Mutating a minibinder against a GST N-terminal domain protein

The target is a GST N-terminal domain-containing protein from Coriobacteriales, and the sequence used here may be just one domain of it. The binding site spans exposed loops and an adjoining helix, with a small nonpolar patch bordered by charged side chains.

Target sequence: MAEKTLELYIKDGCPFCHKVLSFMKKNGIELPLHNISRSEEDLNHLVEVGGERQVPCLFIDGAPLYESGDIVAYLAKEFAVGATSADEAAPAGGVCTIGGGCSF

The starting design is a helical minibinder of 91 residues: SAMIEAIVLEYVSRFLKTGDPQEMVNGLRRVARVLGVESSDRYKDILSDWKRMSKAEWLGFKEEDALNIMRNSAAALAEEAIKLGLLPPNQ

A model of the two together, with the target as the first chain:
Amino acid sequence: MAEKTLELYIKDGCPFCHKVLSFMKKNGIELPLHNISRSEEDLNHLVEVGGERQVPCLFIDGAPLYESGDIVAYLAKEFAVGATSADEAAPAGGVCTIGGGCSF
Amino acid sequence: SAMIEAIVLEYVSRFLKTGDPQEMVNGLRRVARVLGVESSDRYKDILSDWKRMSKAEWLGFKEEDALNIMRNSAAALAEEAIKLGLLPPNQ
Repeated sequence: MAEKTLELYIKDGCPFCHKVLSFMKKNGIELPLHNISRSEEDLNHLVEVGGERQVPCLFIDGAPLYESGDIVAYLAKEFAVGATSADEAAPAGGVCTIGGGCSF
Repeated sequence: SAMIEAIVLEYVSRFLKTGDPQEMVNGLRRVARVLGVESSDRYKDILSDWKRMSKAEWLGFKEEDALNIMRNSAAALAEEAIKLGLLPPNQ
């Protein structure tokens, strides 16, 4: 089973970034975060590999995915947010602490 | 500061009541003016992002999201003001 490396690039004051981060928080998704407002190295890497200063940018195995809506759709599919048939795990907004069934 | 938080609360409230994202933009501009960073690249960058977000996307935010967006942006502008020597760092 292939593992994917996911890393999210953001910056301060970006409402599109907030949209992705809020979706992740609501659904219990945690990814390595790189803030280009706080790290010149992260900015340089984003520009060199992604080709643009644009954030939010999700790197998927090193390939950039832009646009907050597309990133949210990708994460929803990759983490099966509300999409897995009848045997879904409770959503992040649901209770997950009973019986230890949702341990992370 | 108390003045910056008052601006945040006022303009987010205006946005929520009117449904007009220009109120958010007006609040950000007011914060930038109070901090003396309206001509800074940091302010222009944040403003550019905010203006690219559609009305429909702005209206999808809950109150807590709108507050956090404004507060986080105001904090970034305050840090810019400190870097430019316009505010003392946390004194």

All structures here are computed, and every effect on binding is a prediction drawn from them rather than a measurement.

At the start, the binder's Trp50, Met53, Trp58 and Ile69 surround the target's Pro15, while its Arg52 and Met53 lie against the target's Phe16. Binder Ile46 touches target Gly13, whose backbone forms a hydrogen bond with Trp50. The binder's Phe61, Asp65 and Ile69 meet the target's His18, and salt bridges reach the target's Lys11, Asp12, Lys19 and Arg38. Every mutation is in the binder, and each mutant is made from the running best, initially the starting design.

The first mutant changes glutamate 57 to leucine in helix 4, where the glutamate forms a salt bridge with the target's Lys19. Relative to the running best, it is predicted to bind worse, and it is set aside. The leucine rests against the target's Phe16 instead, a nonpolar contact that apparently does not repay the loss of the charge pair.

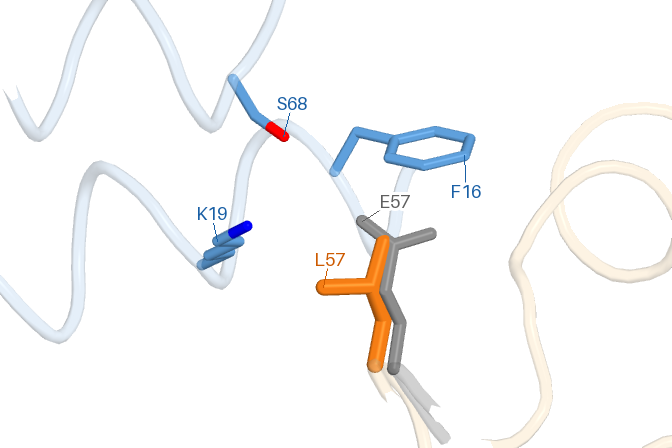
Glutamate 57 to leucine, with the old side chain gray, the new one orange, and the target's Phe16, Lys19 and Ser68 blue. These views use one predicted model apiece and draw its polar contacts as dashes; the description keeps to bonds found in a majority of the models.

The next mutant combines aspartate 45 to tyrosine in helix 3 with isoleucine 69 to asparagine in helix 5. The aspartate pairs with the target's Lys11, and the isoleucine touches its Pro15 and His18. This binder is predicted to underperform the running best by a wide margin and is dropped. It cannot be placed reliably on the target. Losing either a salt bridge or a nonpolar contact could be responsible, and the two effects cannot be separated.

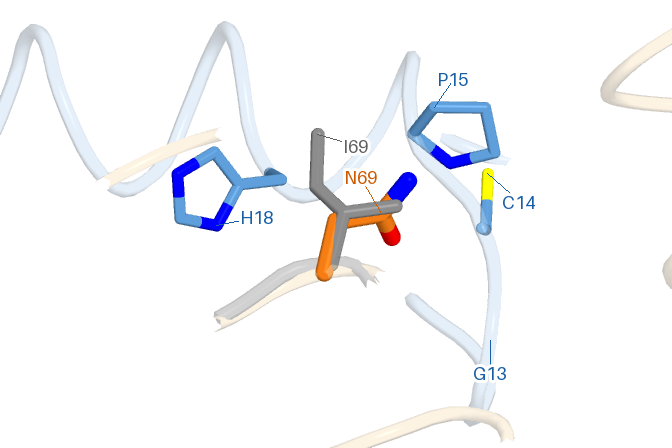
Isoleucine 69 to asparagine, overlaid on the earlier design's pose, with the target's Gly13, Cys14, Pro15 and His18.

Methionine 53 to isoleucine comes together with glutamate 57 to methionine. Met53 sits in a loop against the target's Pro15 and Phe16, and Glu57 pairs with its Lys19. The pair is predicted to lower affinity sharply and is not kept. No dependable bound arrangement emerges. A branched isoleucine may fit poorly where a flexible methionine lay, but the charge at position 57 is lost too.

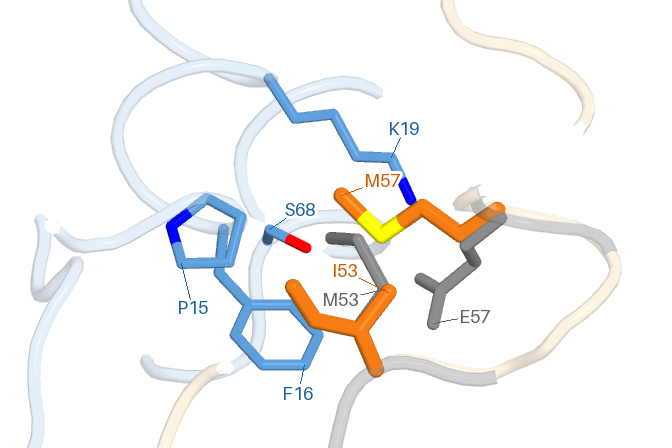
Methionine 53 to isoleucine and glutamate 57 to methionine, overlaid on the earlier design's pose, with the target's Pro15, Phe16 and Lys19.

Another mutant changes alanine 2 to serine in the opening loop and isoleucine 7 to valine in helix 1. Neither original residue has a lasting contact with the target. The mutant is predicted to bind better than the running best, and both mutations are carried forward. The new residues make no lasting contact either, so the interface does not explain the gain.

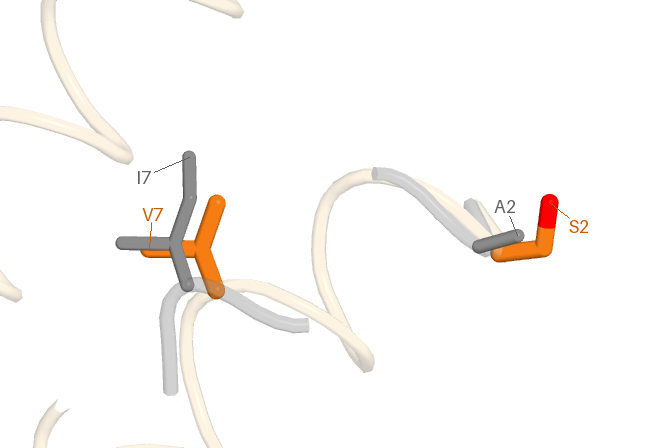
Alanine 2 to serine and isoleucine 7 to valine, with no target residue near enough to draw.

Arginine 42 to asparagine alters a helix 3 residue that forms a salt bridge with the target's Asp12. This binder roughly matches the running best in predicted binding, so arginine stays. The asparagine makes no persistent contact with the target, which suggests that the arginine's bridge contributes little on balance. Charge pairs can give back much of their attraction in the cost of shedding water.

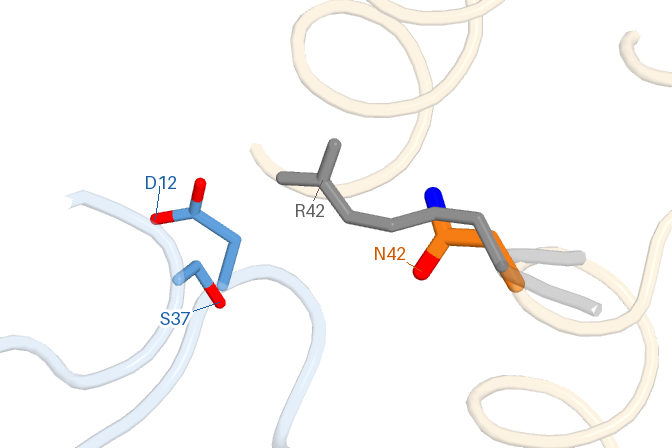
Arginine 42 to asparagine, with the target's Asp12 and Ser37.

Glycine 60 to aspartate adds a side chain in helix 4, at a position with no regular target contact. The mutation is predicted to enhance affinity and joins the running best. The aspartate finds no stable partner, so direct contacts offer no explanation. Replacing a flexible glycine might steady the helix, though that is conjecture.

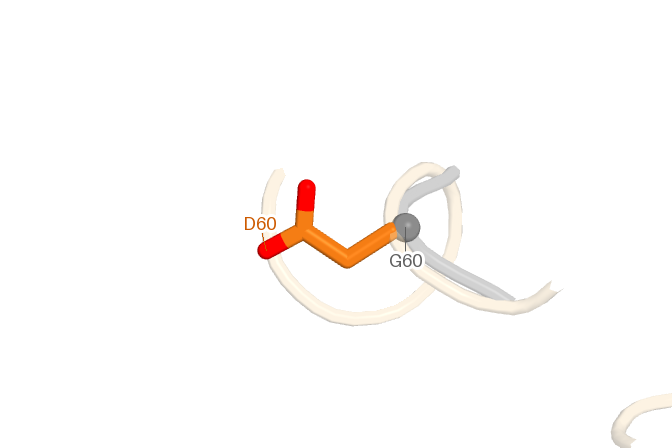
Glycine 60 to aspartate, with no target residue close enough to appear.

Methionine 53 to glutamine changes only the loop residue lying against the target's Pro15 and Phe16. Relative to the running best, the mutant is expected to bind far worse, and methionine stays. Its position on the target is uncertain. Glutamine is similar in length but ends in a polar amide, so the likely lesson is that these two rings favor a nonpolar neighbor.

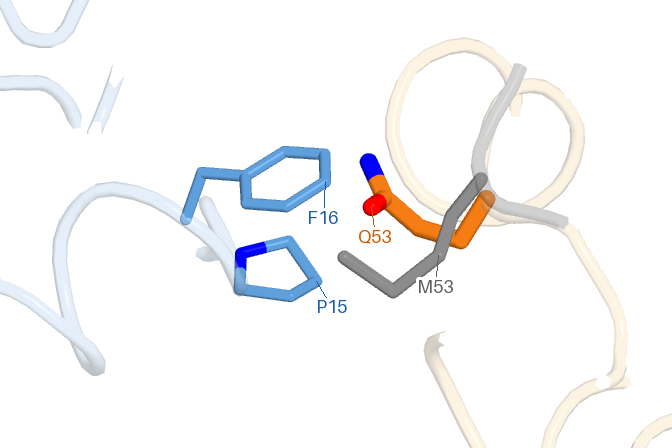
Methionine 53 to glutamine, with the target's Pro15 and Phe16.

Aspartate 49 to tyrosine is paired with aspartate 65 to serine. Asp49, in helix 3, bridges to the target's Lys11. Asp65, in helix 5, lies against the target's His18 and at this stage hydrogen bonds to both His18 and Ser22. This binder is expected to fall far short of the running best and is discarded. Its modelled placement is too uncertain to read contacts from. Two acidic groups disappear from different parts of the interface, and either loss could matter.

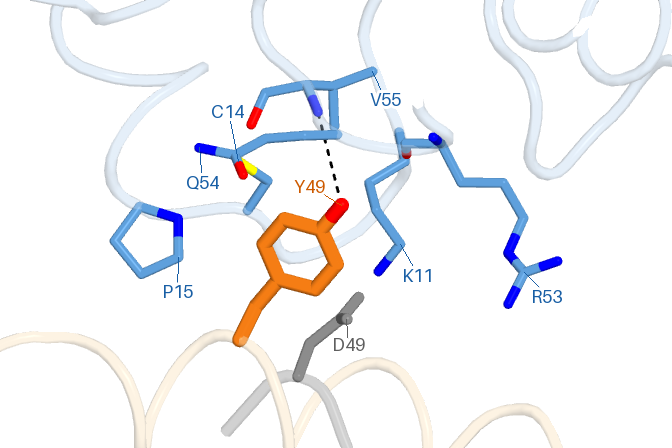
Aspartate 49 to tyrosine, with target residues including Lys11, Cys14, Pro15 and Val55.

Glutamate 57 to glutamine keeps the shape of the residue paired with the target's Lys19 while removing its charge. The mutation is predicted to lower affinity and is not kept. Like leucine earlier, glutamine gives up the bridge and settles against the target's Phe16. Two quite different neutral replacements fare alike, which points to the negative charge as the useful feature.

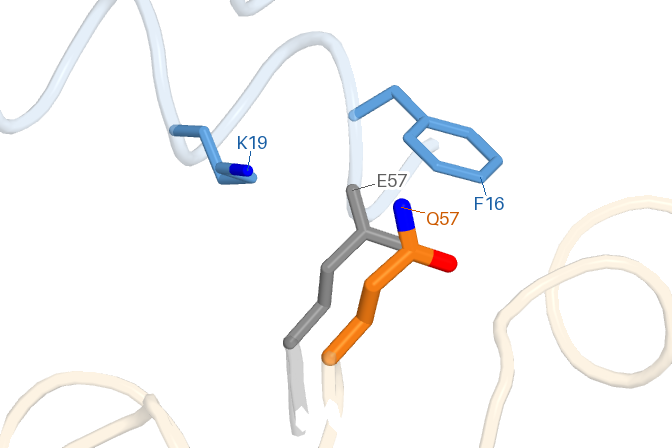
Glutamate 57 to glutamine, with the target's Phe16 and Lys19.

Aspartate 49 to tyrosine now appears alone, again replacing a partner of the target's Lys11. Compared with the running best, it is predicted to bind much worse, so aspartate remains. The tyrosine touches the target's Lys11, Cys14 and Val55 but cannot form the salt bridge. Touching more residues seems a poor trade for the charge pair, and the ring's bulk may add to the cost. This mutation could by itself account for the result of the earlier pairing with serine 65.

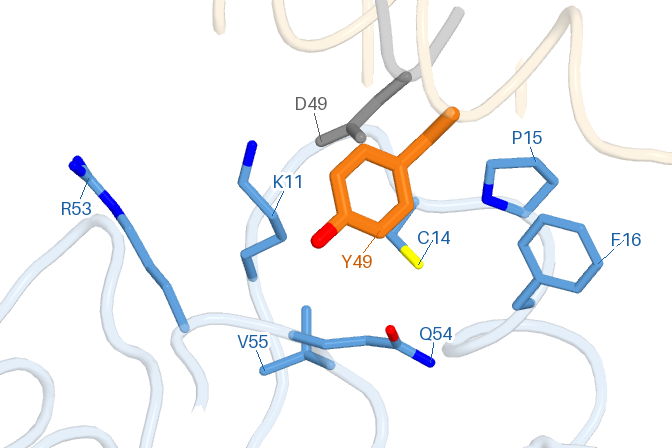
Aspartate 49 to tyrosine, with target residues including Lys11, Cys14, Phe16 and Val55.

Serine 73 to threonine adds a methyl group to a helix 5 residue that only grazes the target's Gly13. This binder comes out about level with the running best in predicted binding, and serine stays. Threonine sits more fully against Gly13, while the binder's Ile69 loses contact with the target's Pro15. The gain and loss may cancel.

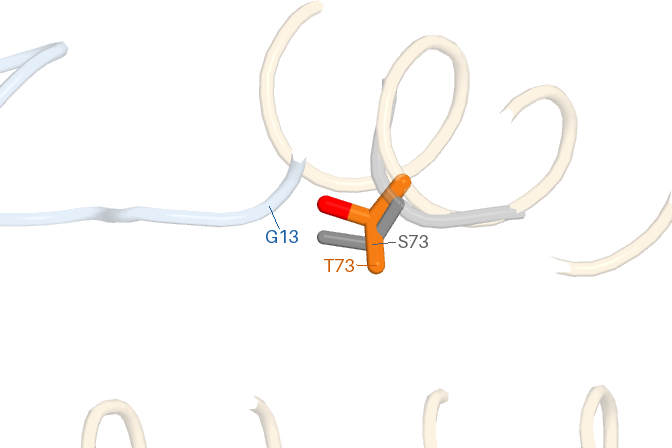
Serine 73 to threonine, with the target's Gly13.

Glutamate 57 to leucine returns alongside aspartate 65 to glutamate. The original residues engage the target's Lys19 and its His18 and Ser22, respectively. The combination is computed to lower affinity greatly and is dropped, with no trustworthy model of the complex. Leucine 57 alone carried a smaller predicted penalty in an earlier background, hinting that the longer acid at position 65 also fits poorly.

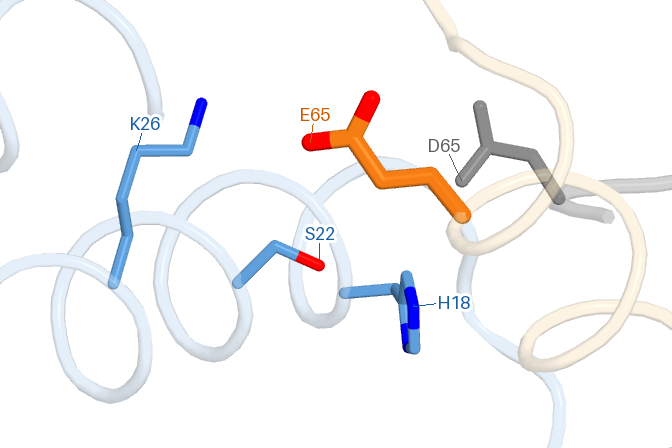
Aspartate 65 to glutamate, with the target's His18, Ser22 and Lys26.

Within helix 5, aspartate 65 to asparagine is combined with asparagine 68 to valine. Asp65 hydrogen bonds to the target's His18 and Ser22, while Asn68 just brushes that histidine. Relative to the running best, the mutant is predicted to bind far worse and is set aside. How it would sit on the target is unclear. An amide in place of the acid could upset the hydrogen bonds, but valine, which tends to suit helices poorly, may share the blame.

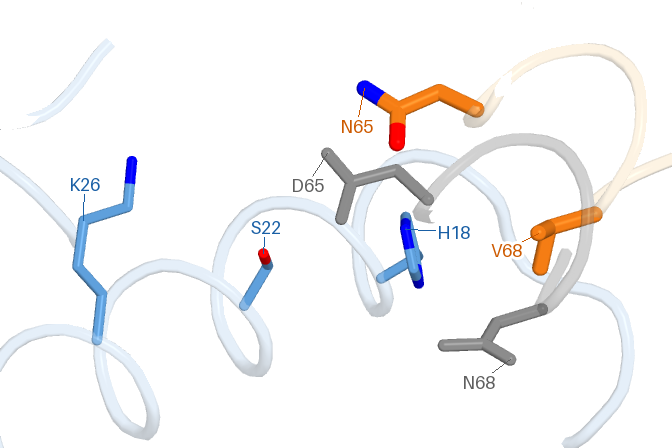
Aspartate 65 to asparagine and asparagine 68 to valine, with the target's His18, Ser22 and Lys26.

Arginine 42 to lysine puts a different positive side chain in place of the one paired with the target's Asp12. This binder is predicted to outperform the running best and replaces it. Lysine keeps the bridge, and elsewhere the binder's Asp65 gains one to the target's Lys26. Since asparagine showed little cost to losing the Asp12 bridge, the benefit may come from a small shift in how the whole binder sits.

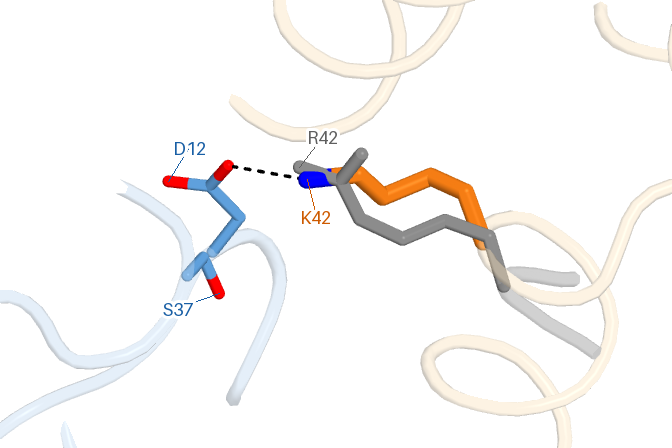
Arginine 42 to lysine, with the target's Asp12 and Ser37.

Lysine 42 to glutamate then reverses the charge of that partner of the target's Asp12. The mutation is predicted to lower affinity steeply, and lysine stays. Glutamate holds no steady contact, and two other bridges vanish: binder Asp65 to target Lys26, and binder Glu79 to target Arg38. A neutral residue was tolerated here, so repulsion from Asp12 is a likelier cause than the missing bridge alone.

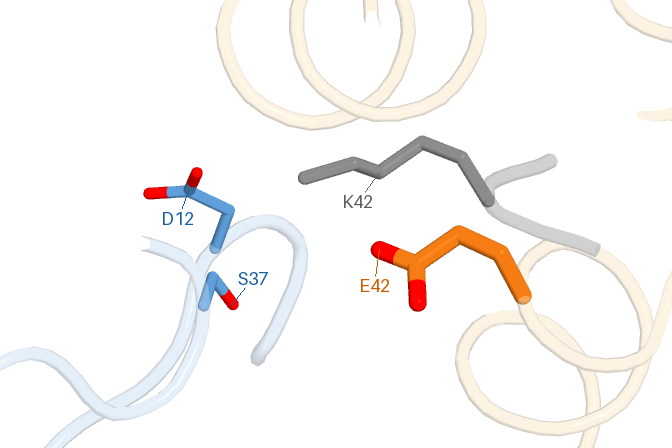
Lysine 42 to glutamate, with the target's Asp12 and Ser37.

Phenylalanine 61 to tyrosine comes with aspartate 65 to methionine. Phe61, in a loop, now lies against the target's Pro15, His18 and Lys19, while Asp65 engages its His18, Ser22 and Lys26. Against the running best, this mutant is computed to bind far worse and is not kept. Tyrosine still touches Pro15 and Lys19 and hydrogen bonds to the Pro15 backbone, but leaves His18. Methionine touches Lys19 and Ser22 without the aspartate's polar bonds.

The rearrangement spreads. Binder Arg52 and Trp58 lose target Phe16 and Pro15, respectively, while binder Glu57 meets Phe16. Binder Ile69 reaches target Gly13, and binder Asn72 hydrogen bonds to that glycine's backbone. These additions apparently cannot replace what is lost, though neither mutation can be singled out.

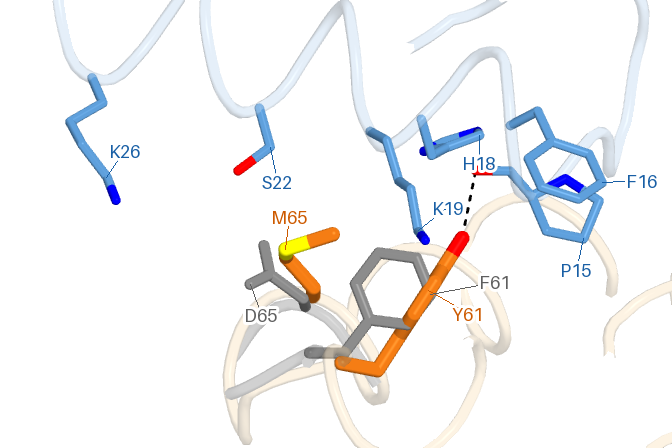
Phenylalanine 61 to tyrosine and aspartate 65 to methionine, with target residues including Pro15, His18, Lys19, Ser22 and Lys26.

Phenylalanine 61 to valine puts a smaller nonpolar group in place of the ring touching the target's Pro15, His18 and Lys19. This binder is expected to trail the running best by a large margin, so phenylalanine stays. Valine makes no lasting target contact. Binder Trp58 loses target Pro15 and binder Asp65 loses target Lys26, although binder Glu57 gains target Phe16. The position seems to need the ring's reach, which may also help hold its neighbors in place.

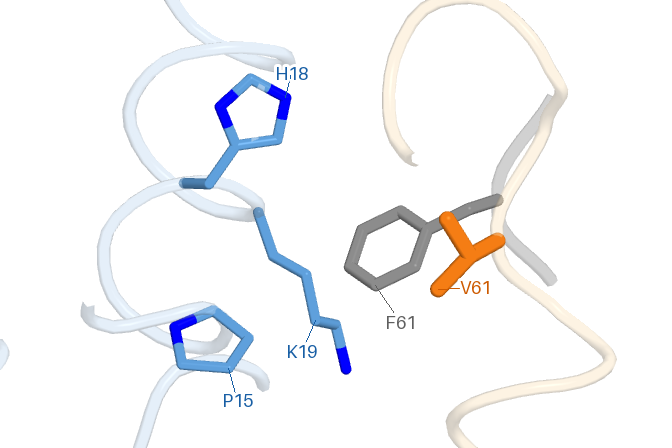
Phenylalanine 61 to valine, with the target's Pro15, His18 and Lys19.

Asparagine 68 to aspartate adds a charge to a residue in glancing contact with the target's His18. The mutation is predicted to leave affinity about the same and is not adopted. The aspartate lies more closely against His18, but the binder's Asp65 loses its bridge to the target's Lys26, plausibly an even exchange.

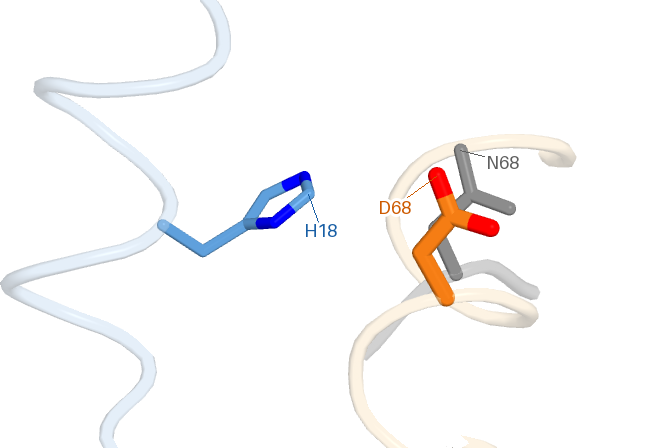
Asparagine 68 to aspartate, with the target's His18.

The overall best design carries alanine 2 to serine, isoleucine 7 to valine, arginine 42 to lysine and glycine 60 to aspartate. It is predicted to bind far better than the start, and its interface is modelled with confidence. Of the changed residues, only Lys42 steadily contacts the target.

Final sequence: SSMIEAVVLEYVSRFLKTGDPQEMVNGLRRVARVLGVESSDKYKDILSDWKRMSKAEWLDFKEEDALNIMRNSAAALAEEAIKLGLLPPNQ

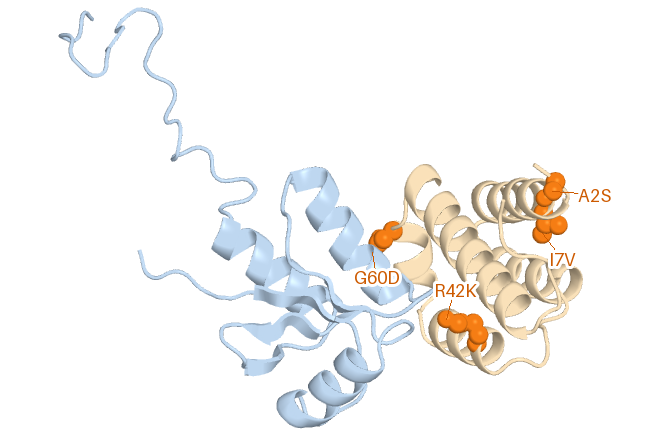
The whole final complex, with the target pale blue, the binder pale orange, and side chains that differ from the start as orange spheres.

For this target, the predictions favor nonpolar cover over its Pro15, Phe16 and His18, supplied by a flexible methionine at binder position 53 and a phenylalanine ring at 61. The binder's Ile46, Trp50, Arg52, Trp58 and Ile69 complete the surface over this patch and the target's Gly13, though none is mutated alone.

Around that center, the predictions favor complementary charges: aspartate at binder position 49 facing the target's Lys11, and lysine at 42 facing its Asp12. Glutamate is preferred at 57, although its bridge to the target's Lys19 is not among the final contacts. The binder's Asp45 and Asp65 also look worth keeping, on the weaker evidence of paired mutations, and its Glu79 pairs with the target's Arg38 but is untested. The predictions disfavor an acid at binder position 42, a polar amide at 53, a small side chain at 61, and trading the charge at 49 or 57 for extra packing.